Interviewer: Which surface of the archaeal hydrogenase maturation factor HypA does this nanobody cover?

The target sequence is: MHEFSVMGQIVDSILEEAKKRQATKVESVDLELGDYTMLGEEQLRFAFQVLTKDTILANAALNVKHLKGRVKCRCGYDGNVPVGDDTLHKIAPILECPKCKGAAEIVEGRECIVRNIRMVVPDV

The starting nanobody is: EVQLVESGGGVVQPGGSLRLSCAASGFTLSKYRMYWYRQAAGIERELIASILPDGGIDYVDSVKGRFTISRDNSENTMYLQMNSLRAEDTGLYYCASLPIKARGGPPISFMYWGQGTLVTVSS

Backbone model:
């Protein structure tokens, strides 16, 4: 996983949308960062600063909320499985169901969601 | 372009019912994860129901047994049937969408929002 690659895709998509809307400034970007992405907030913030320099995203606020992961299991479990620092060293962790110890299916928390983008758009 | 338009909100007495609609345009609804959120005054938006492309449905505990999410893919419309309404259900109701997350695809998704429809439950 690579914070610069993820943030690069986010920044490119925001700039493309801003161009379509003829925005003159982006004020803020709201991200929800899933616990199962294994992405670091501080590295994402650094990537954002670097990749937005000299763009209309310069000086935009980056607001990050963490989203708890959620798994489902065929045994009926539906809930969170906590991730510790140990999982930060794994590329594709398999999460165990806390009830049956089988492999649980991740249903939330593997994404970085761009929840909202606040732009200044001159067309009224 | 992606648009979501909610309708069906209004004023209703406790114990009453409303049916909300979310008309989608600019995309095929069955290819998106679809959600209902609500927002009471002074509170962050709360996810209350979801329907996934494979038909999987989930609800927050406070609405289970009272609310039913559904969709009509031929009309490209999602619905929320709200029964046994309570005062605490008052709020602005939004539909929202996220694209289908392909296996092995990028971990990044952009959420789209409607403008909301107001539900007031009062005697």
């Amino acid at each position: 996983m690579h914070e610069f690659s993820v943030m690069g895709q986010i920044v490119d998509s925001i700039l493309e949308e801003a161009k379509k809307r003829q925005a003159t400034k982006v004020e803020s970007v709201d991200l929800e960062l899933g616990d199962y992405t294994m992405l670091g907030e501080e590295q994402l913030r650094f990537a954002f600063q670097v990749l937005t320099k000299d763009t209309i995203l310069a000086n935009a606020a980056l607001n990050v909320k963490h989203l708890k992961g959620r798994v489902k299991c065929r045994c009926g479990y539906d809930g969170n499985v906590p991730v510790g620092d140990d999982t930060l060293h794994k590329i594709a962790p398999i999460l165990e169901c806390p009830k049956c110890k089988g492999a649980a299916e991740i249903v939330e928390g593997r994404e970085c969601i761009v929840r909202n983008i606040r732009m200044v758009v001159p067309d009224v | 372009e992606v648009q979501l338009v909610e309708s069906g909100g209004g004023v209703v007495q406790p114990g009453g019912s409303l049916r909300l609609s979310c008309a989608a345009s600019g995309f095929t609804l069955s290819k998106y994860r679809m959600y209902w959120y609500r927002q009471a005054a002074g509170i962050e938006r709360e996810l209350i129901a979801s329907i996934l492309p494979d038909g999987g449905i989930d609800y927050v505990d406070s609405v289970k047994g009272r609310f039913t999410i559904s969709r009509d893919n031929s009309e490209n419309t999602m619905y929320l049937q709200m029964n046994s309404l309570r005062a605490e259900d008052t709020g602005l109701y939004y539909c929202a969408s996220l694209p289908i997350k392909a296996r092995g695809g990028p971990p990044i998704s952009f959420m789209y929002w409607g403008q909301g429809t107001l539900v007031t439950v009062s005697s």

Designer: It covers a strand near the target's C-terminus and the neighbouring N-terminal helix. The binder's CDR3 loop pairs with that strand through backbone hydrogen bonds to target Cys112 and Val114. Numbering is sequential along each chain, with no antibody scheme. Every structure and binding effect discussed here is computed, not measured.

Interviewer: What does P107L in CDR3 do?

Designer: It is predicted to be harmless, ranking about level with the start. Leucine keeps proline's backbone hydrogen bond to target Cys112, which suggests that the main chain matters most here. Proline stays.

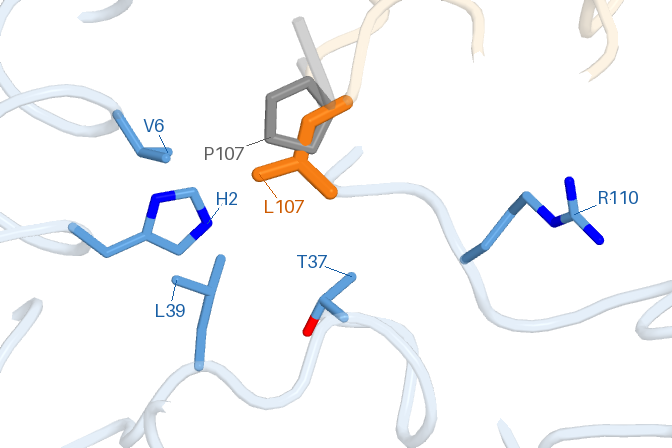
P107L near target Val6, Thr37, Leu39 and Arg110, with the old side chain gray, the new one orange and target residues blue. Throughout, dashed lines are the polar contacts of just the one model drawn; only those that persist from model to model count as bonds in the text.

Interviewer: And L98Y/S109E, in the same loop?

Designer: That mutant ranks far lower. Originally, binder Leu98 rests against target Ile113, and binder Ser109 hydrogen-bonds to target Glu111. The mutant cannot be placed reliably. Glutamate might repel Glu111, or tyrosine might be too bulky, but their effects are not separated.

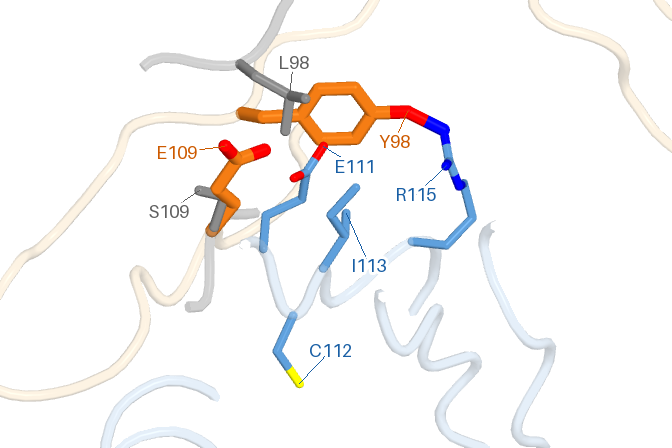
L98Y/S109E beside target Glu111, Cys112, Ile113 and Arg115.

Interviewer: How about K101A/M111E?

Designer: It scores far below the start. Binder Lys101 only grazes target Glu111, while binder Met111 pairs its backbone with target Val114 and lies against Arg115. With no dependable arrangement for the mutant, contacts cannot tell us which substitution is responsible.

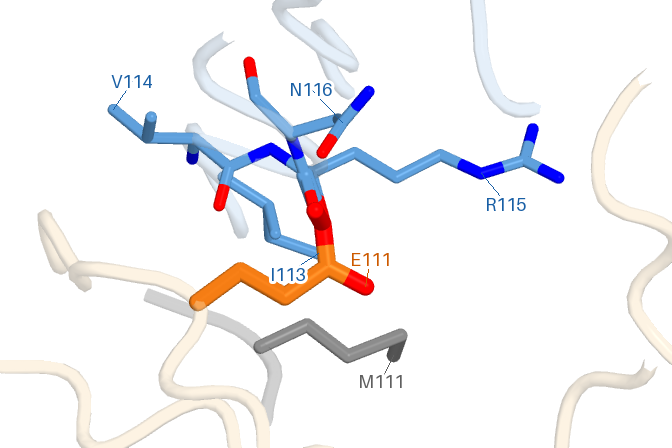
M111E beside target Ile113, Val114, Arg115 and Asn116.

Interviewer: What happens with S109Y alone?

Designer: It is predicted to diminish binding sharply. Serine bonds to target Glu111 through its hydroxyl and to Cys112 and Val114 through its backbone. With tyrosine the binder's placement becomes uncertain, so the ring may be hard to accommodate in this particular design.

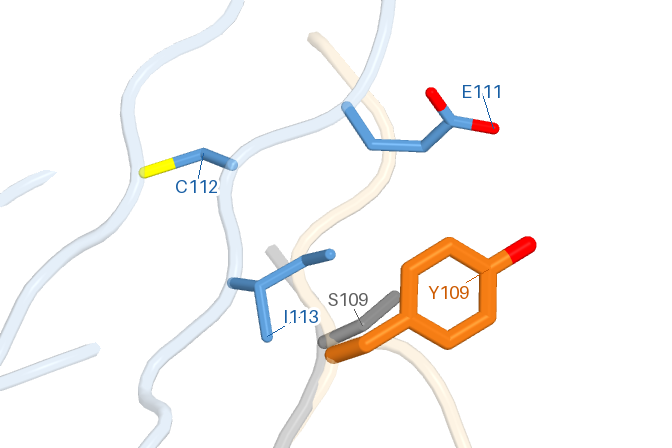
S109Y with target Glu111, Cys112 and Ile113.

Interviewer: And L98F?

Designer: This mutant ranks far lower. Leucine's contact with target Ile113 gives way to a complex with no trustworthy geometry. Both mutants with a ring at position 98 fare badly, perhaps because space is limited.

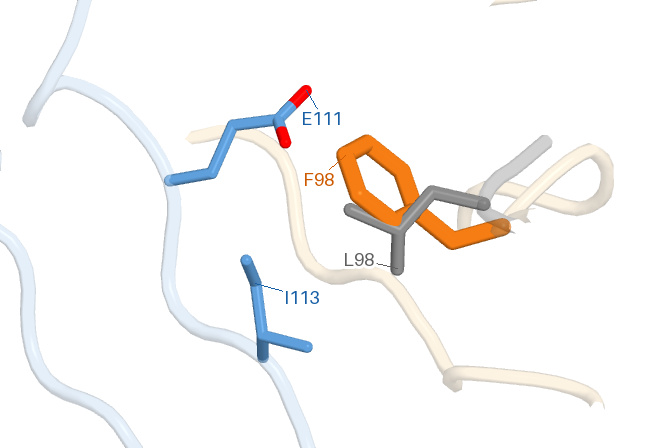
L98F near target Glu111 and Ile113.

Interviewer: What about A102H/P106V, both in CDR3?

Designer: The pair scores above the start and becomes the working design. Binder Pro106 merely brushes target Gln9, whereas valine nestles against Val6, Thr37 and Leu39. Neither alanine nor histidine at 102 makes a steady contact. Covering that largely nonpolar patch is a plausible explanation, though neither substitution is tested alone.

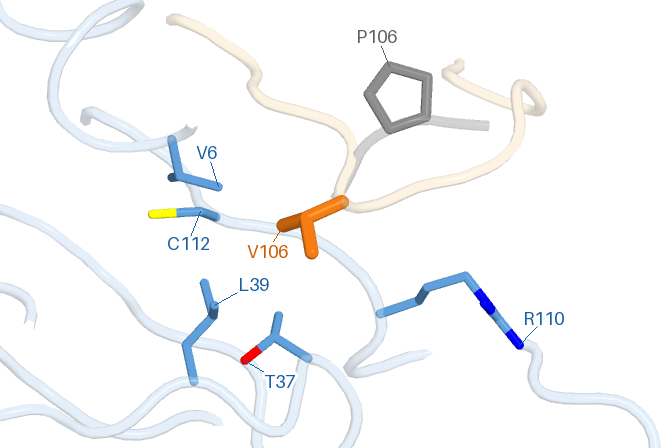
P106V near target Val6, Thr37 and Leu39, with the old binder overlaid on the new pose.

Interviewer: How does R33K in CDR1 fare?

Designer: It is predicted to be harmful. Binder Arg33 forms a salt bridge with target Glu111, but lysine finds no steady partner, and binder Ser109 also loses its bond to Glu111. Positive charge alone seems insufficient without arginine's reach and broad hydrogen-bonding tip.

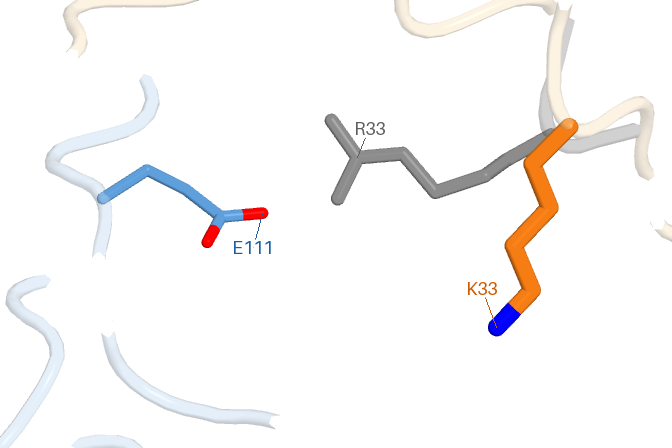
R33K with target Glu111.

Interviewer: And V106L?

Designer: It ranks lower than the working design. Leucine keeps target Val6 but trades Thr37 and Leu39 for Ser5 and Gln9, while binder Phe110 loses target Ile117. The longer side chain apparently fits valine's niche poorly.

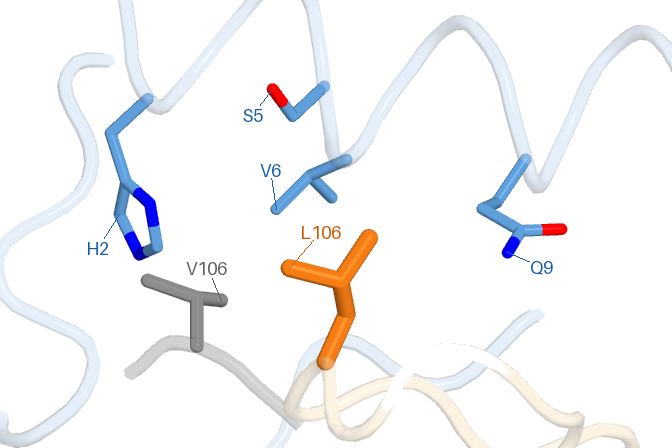
V106L near target Ser5, Val6 and Gln9, with the old binder overlaid on the new pose.

Interviewer: What does V106M give?

Designer: A mutant that scores far below the working design. Methionine makes the same trade as leucine, and binder Phe110 again loses target Ile117. A salt bridge appears between binder Asp58 and target Arg70, so the contacts leave the larger drop unexplained.

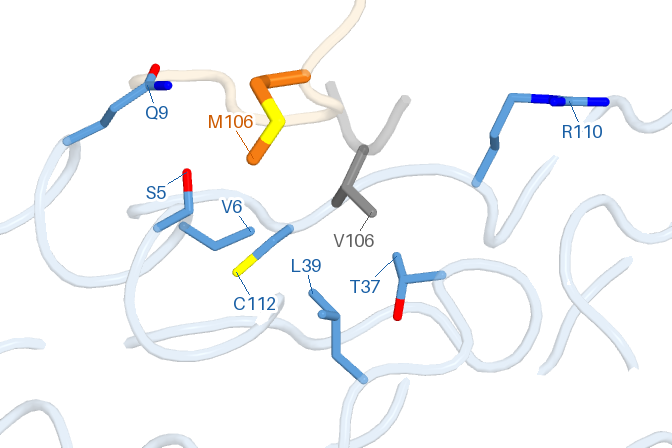
V106M among target Ser5, Val6, Gln9, Thr37 and Leu39.

Interviewer: How about F110L in CDR3?

Designer: It is predicted to boost binding and is carried forward. Leucine retains phenylalanine's contacts with target Val114 and Ile117, and touches Glu17 instead of Ser13. Binder His102 now meets target Gln9 and bonds to its backbone, although binder Lys101 approaches the like-charged target Lys20. A smaller hydrophobic side chain may let the loop settle against the helix.

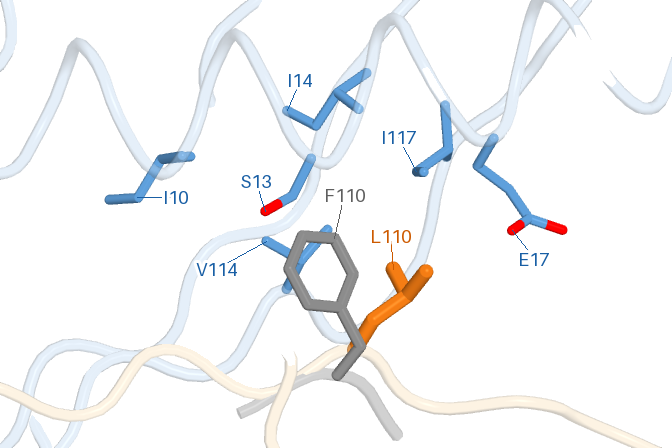
F110L among target Ser13, Glu17, Val114 and Ile117.

Interviewer: And V106P/M111E?

Designer: Together they are predicted to be very harmful. They replace the valine against target Val6, Thr37 and Leu39 and the methionine against Arg115, and no reliable complex emerges. Both mutants containing M111E fare badly despite the positive arginine nearby, but neither isolates it.

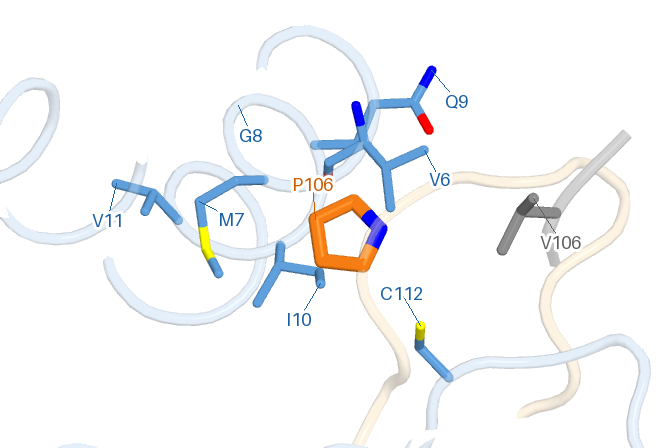
V106P near target Val6, Gln9 and Ile10, with the mutant overlaid on the earlier design's pose.

Interviewer: What does M111Q do?

Designer: It ranks higher and joins the working design. Glutamine preserves the backbone bond to target Val114 and the packing against Arg115, and adds a hydrogen bond to that arginine. Binder Leu110 also gains target Ser13. These gains seem to outweigh two lost hydrogen bonds, from binder Tyr37 to target Arg115 and from binder His102 to target Gln9.

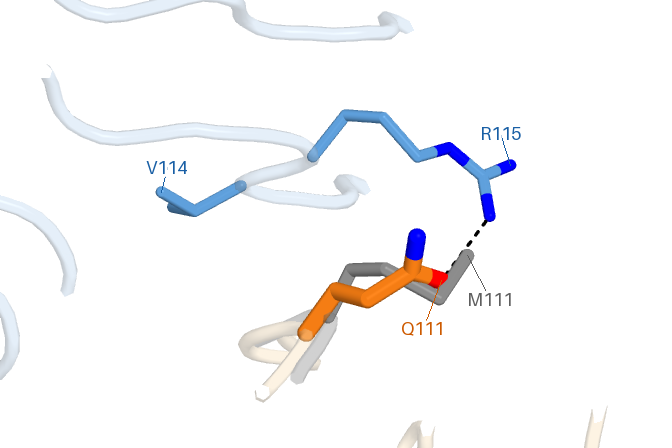
M111Q beside target Val114 and Arg115.

Interviewer: What about S109Y in this background?

Designer: Here it is predicted to be harmless, with about the same rank, and serine stays. Tyrosine keeps the backbone bonds and lies against target Glu111 and Ile113, perhaps offsetting the loss of Glu111's bonds to binder Ser109 and Arg33. The contrast with the starting design shows how much a substitution can depend on its context.

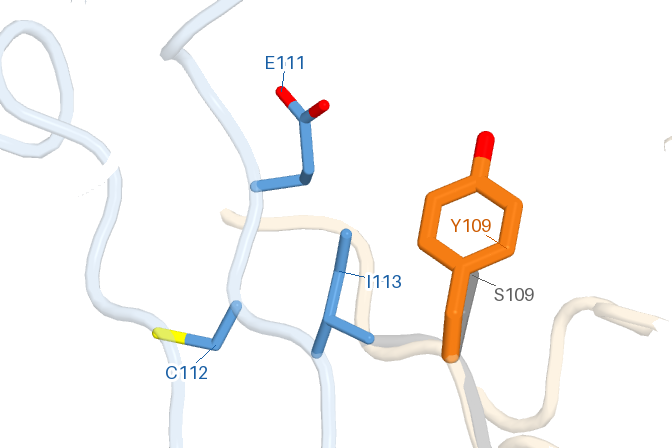
S109Y alongside target Glu111, Cys112 and Ile113.

Interviewer: And Q111A?

Designer: The mutant scores far below the working design. Alanine still pairs with target Val114 and touches Arg115, but cannot make the side-chain hydrogen bond to it. That suggests glutamine's length and polar tip both contribute.

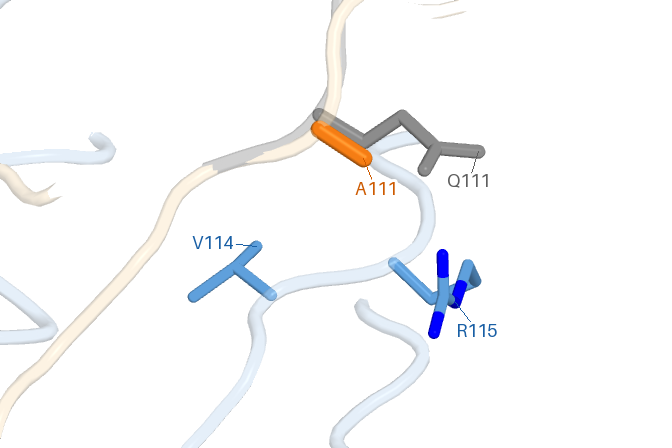
Q111A beside target Val114 and Arg115.

Interviewer: How does K101R compare?

Designer: It is predicted to diminish binding. In the working design, binder Lys101 forms salt bridges with target Glu16 and Glu17. Arginine instead lies against target Glu111, close to the positive Arg110, and binder His102 and Leu110 both lose target Ser13. Preserving the charge evidently need not preserve the partners.

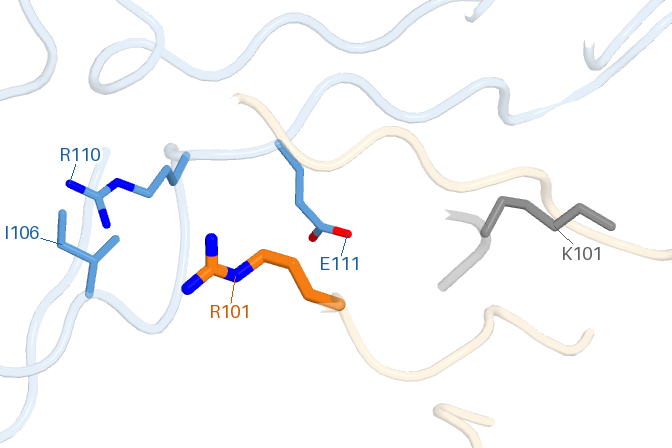
K101R near target Ile106, Arg110 and Glu111, with the old binder overlaid on the new pose.

Interviewer: What about I108V in CDR3?

Designer: It ranks far lower. Isoleucine spans target Val6, Gln9 and Ile10 on the helix, while valine reaches only Ile10. Binder His102 also loses target Gln9, and binder Leu110 loses Ser13. Removing one carbon appears to loosen the packing along the helix.

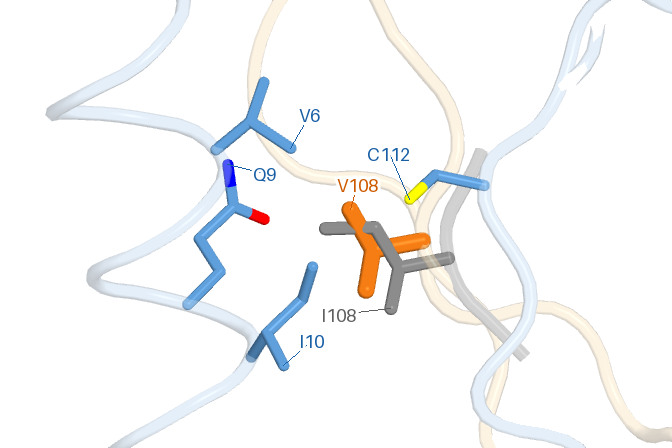
I108V among target Val6, Gln9, Ile10 and Cys112.

Interviewer: And K101H/H102N?

Designer: This pair is predicted to be harmful. Neither new residue holds a steady contact, so lysine's salt bridges to target Glu16 and Glu17 disappear, along with histidine's packing against Gln9 and hydrogen bond to Ser13. Either loss could account for the drop.

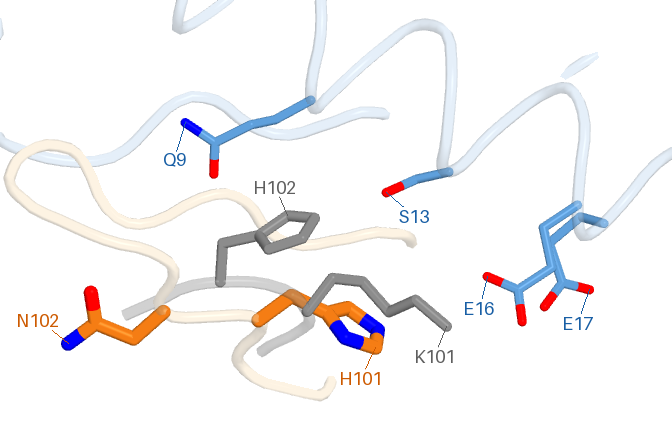
K101H/H102N near target Gln9, Ser13, Glu16 and Glu17.

Interviewer: Which design ranks highest overall?

Designer: The one carrying A102H/P106V/F110L/M111Q. It scores far above the start, and its interface is predicted with confidence.

Its sequence is: EVQLVESGGGVVQPGGSLRLSCAASGFTLSKYRMYWYRQAAGIERELIASILPDGGIDYVDSVKGRFTISRDNSENTMYLQMNSLRAEDTGLYYCASLPIKHRGGVPISLQYWGQGTLVTVSS

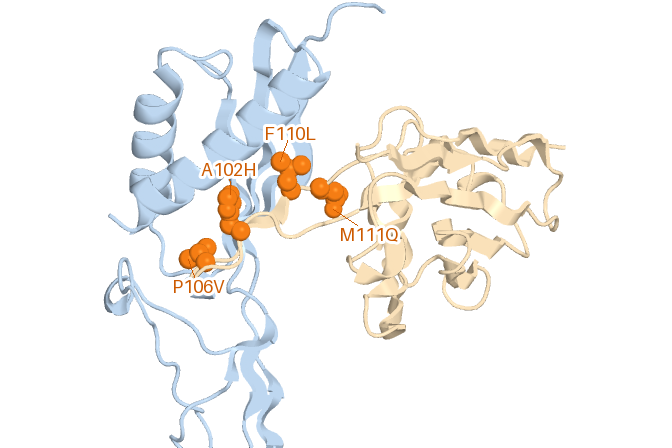
The whole final complex, with the target pale blue, the binder pale orange and the side chains of A102H/P106V/F110L/M111Q as orange spheres.

Interviewer: So what does this target want from a binder?

Designer: The predictions favor a CDR3 whose backbone at 107, 109 and 111 pairs with target Cys112 and Val114, surrounded by closely sized aliphatic side chains. On the binder, that means Val106 for the patch around target Leu39, Ile108 against the helix, Leu110 between helix and strand, and Leu98 against target Ile113.

Around that core, they favor specific polar pairings: binder Arg33 with target Glu111, binder Lys101 with target Glu16 and Glu17, binder His102 with target Ser13, and binder Gln111 with target Arg115. Position 107 tolerates leucine in the starting design, while tyrosine at 109 depends on the background. They argue against rings at 98, longer side chains at 106, trimming 108 or 111, and exchanging lysine and arginine at 33 or 101.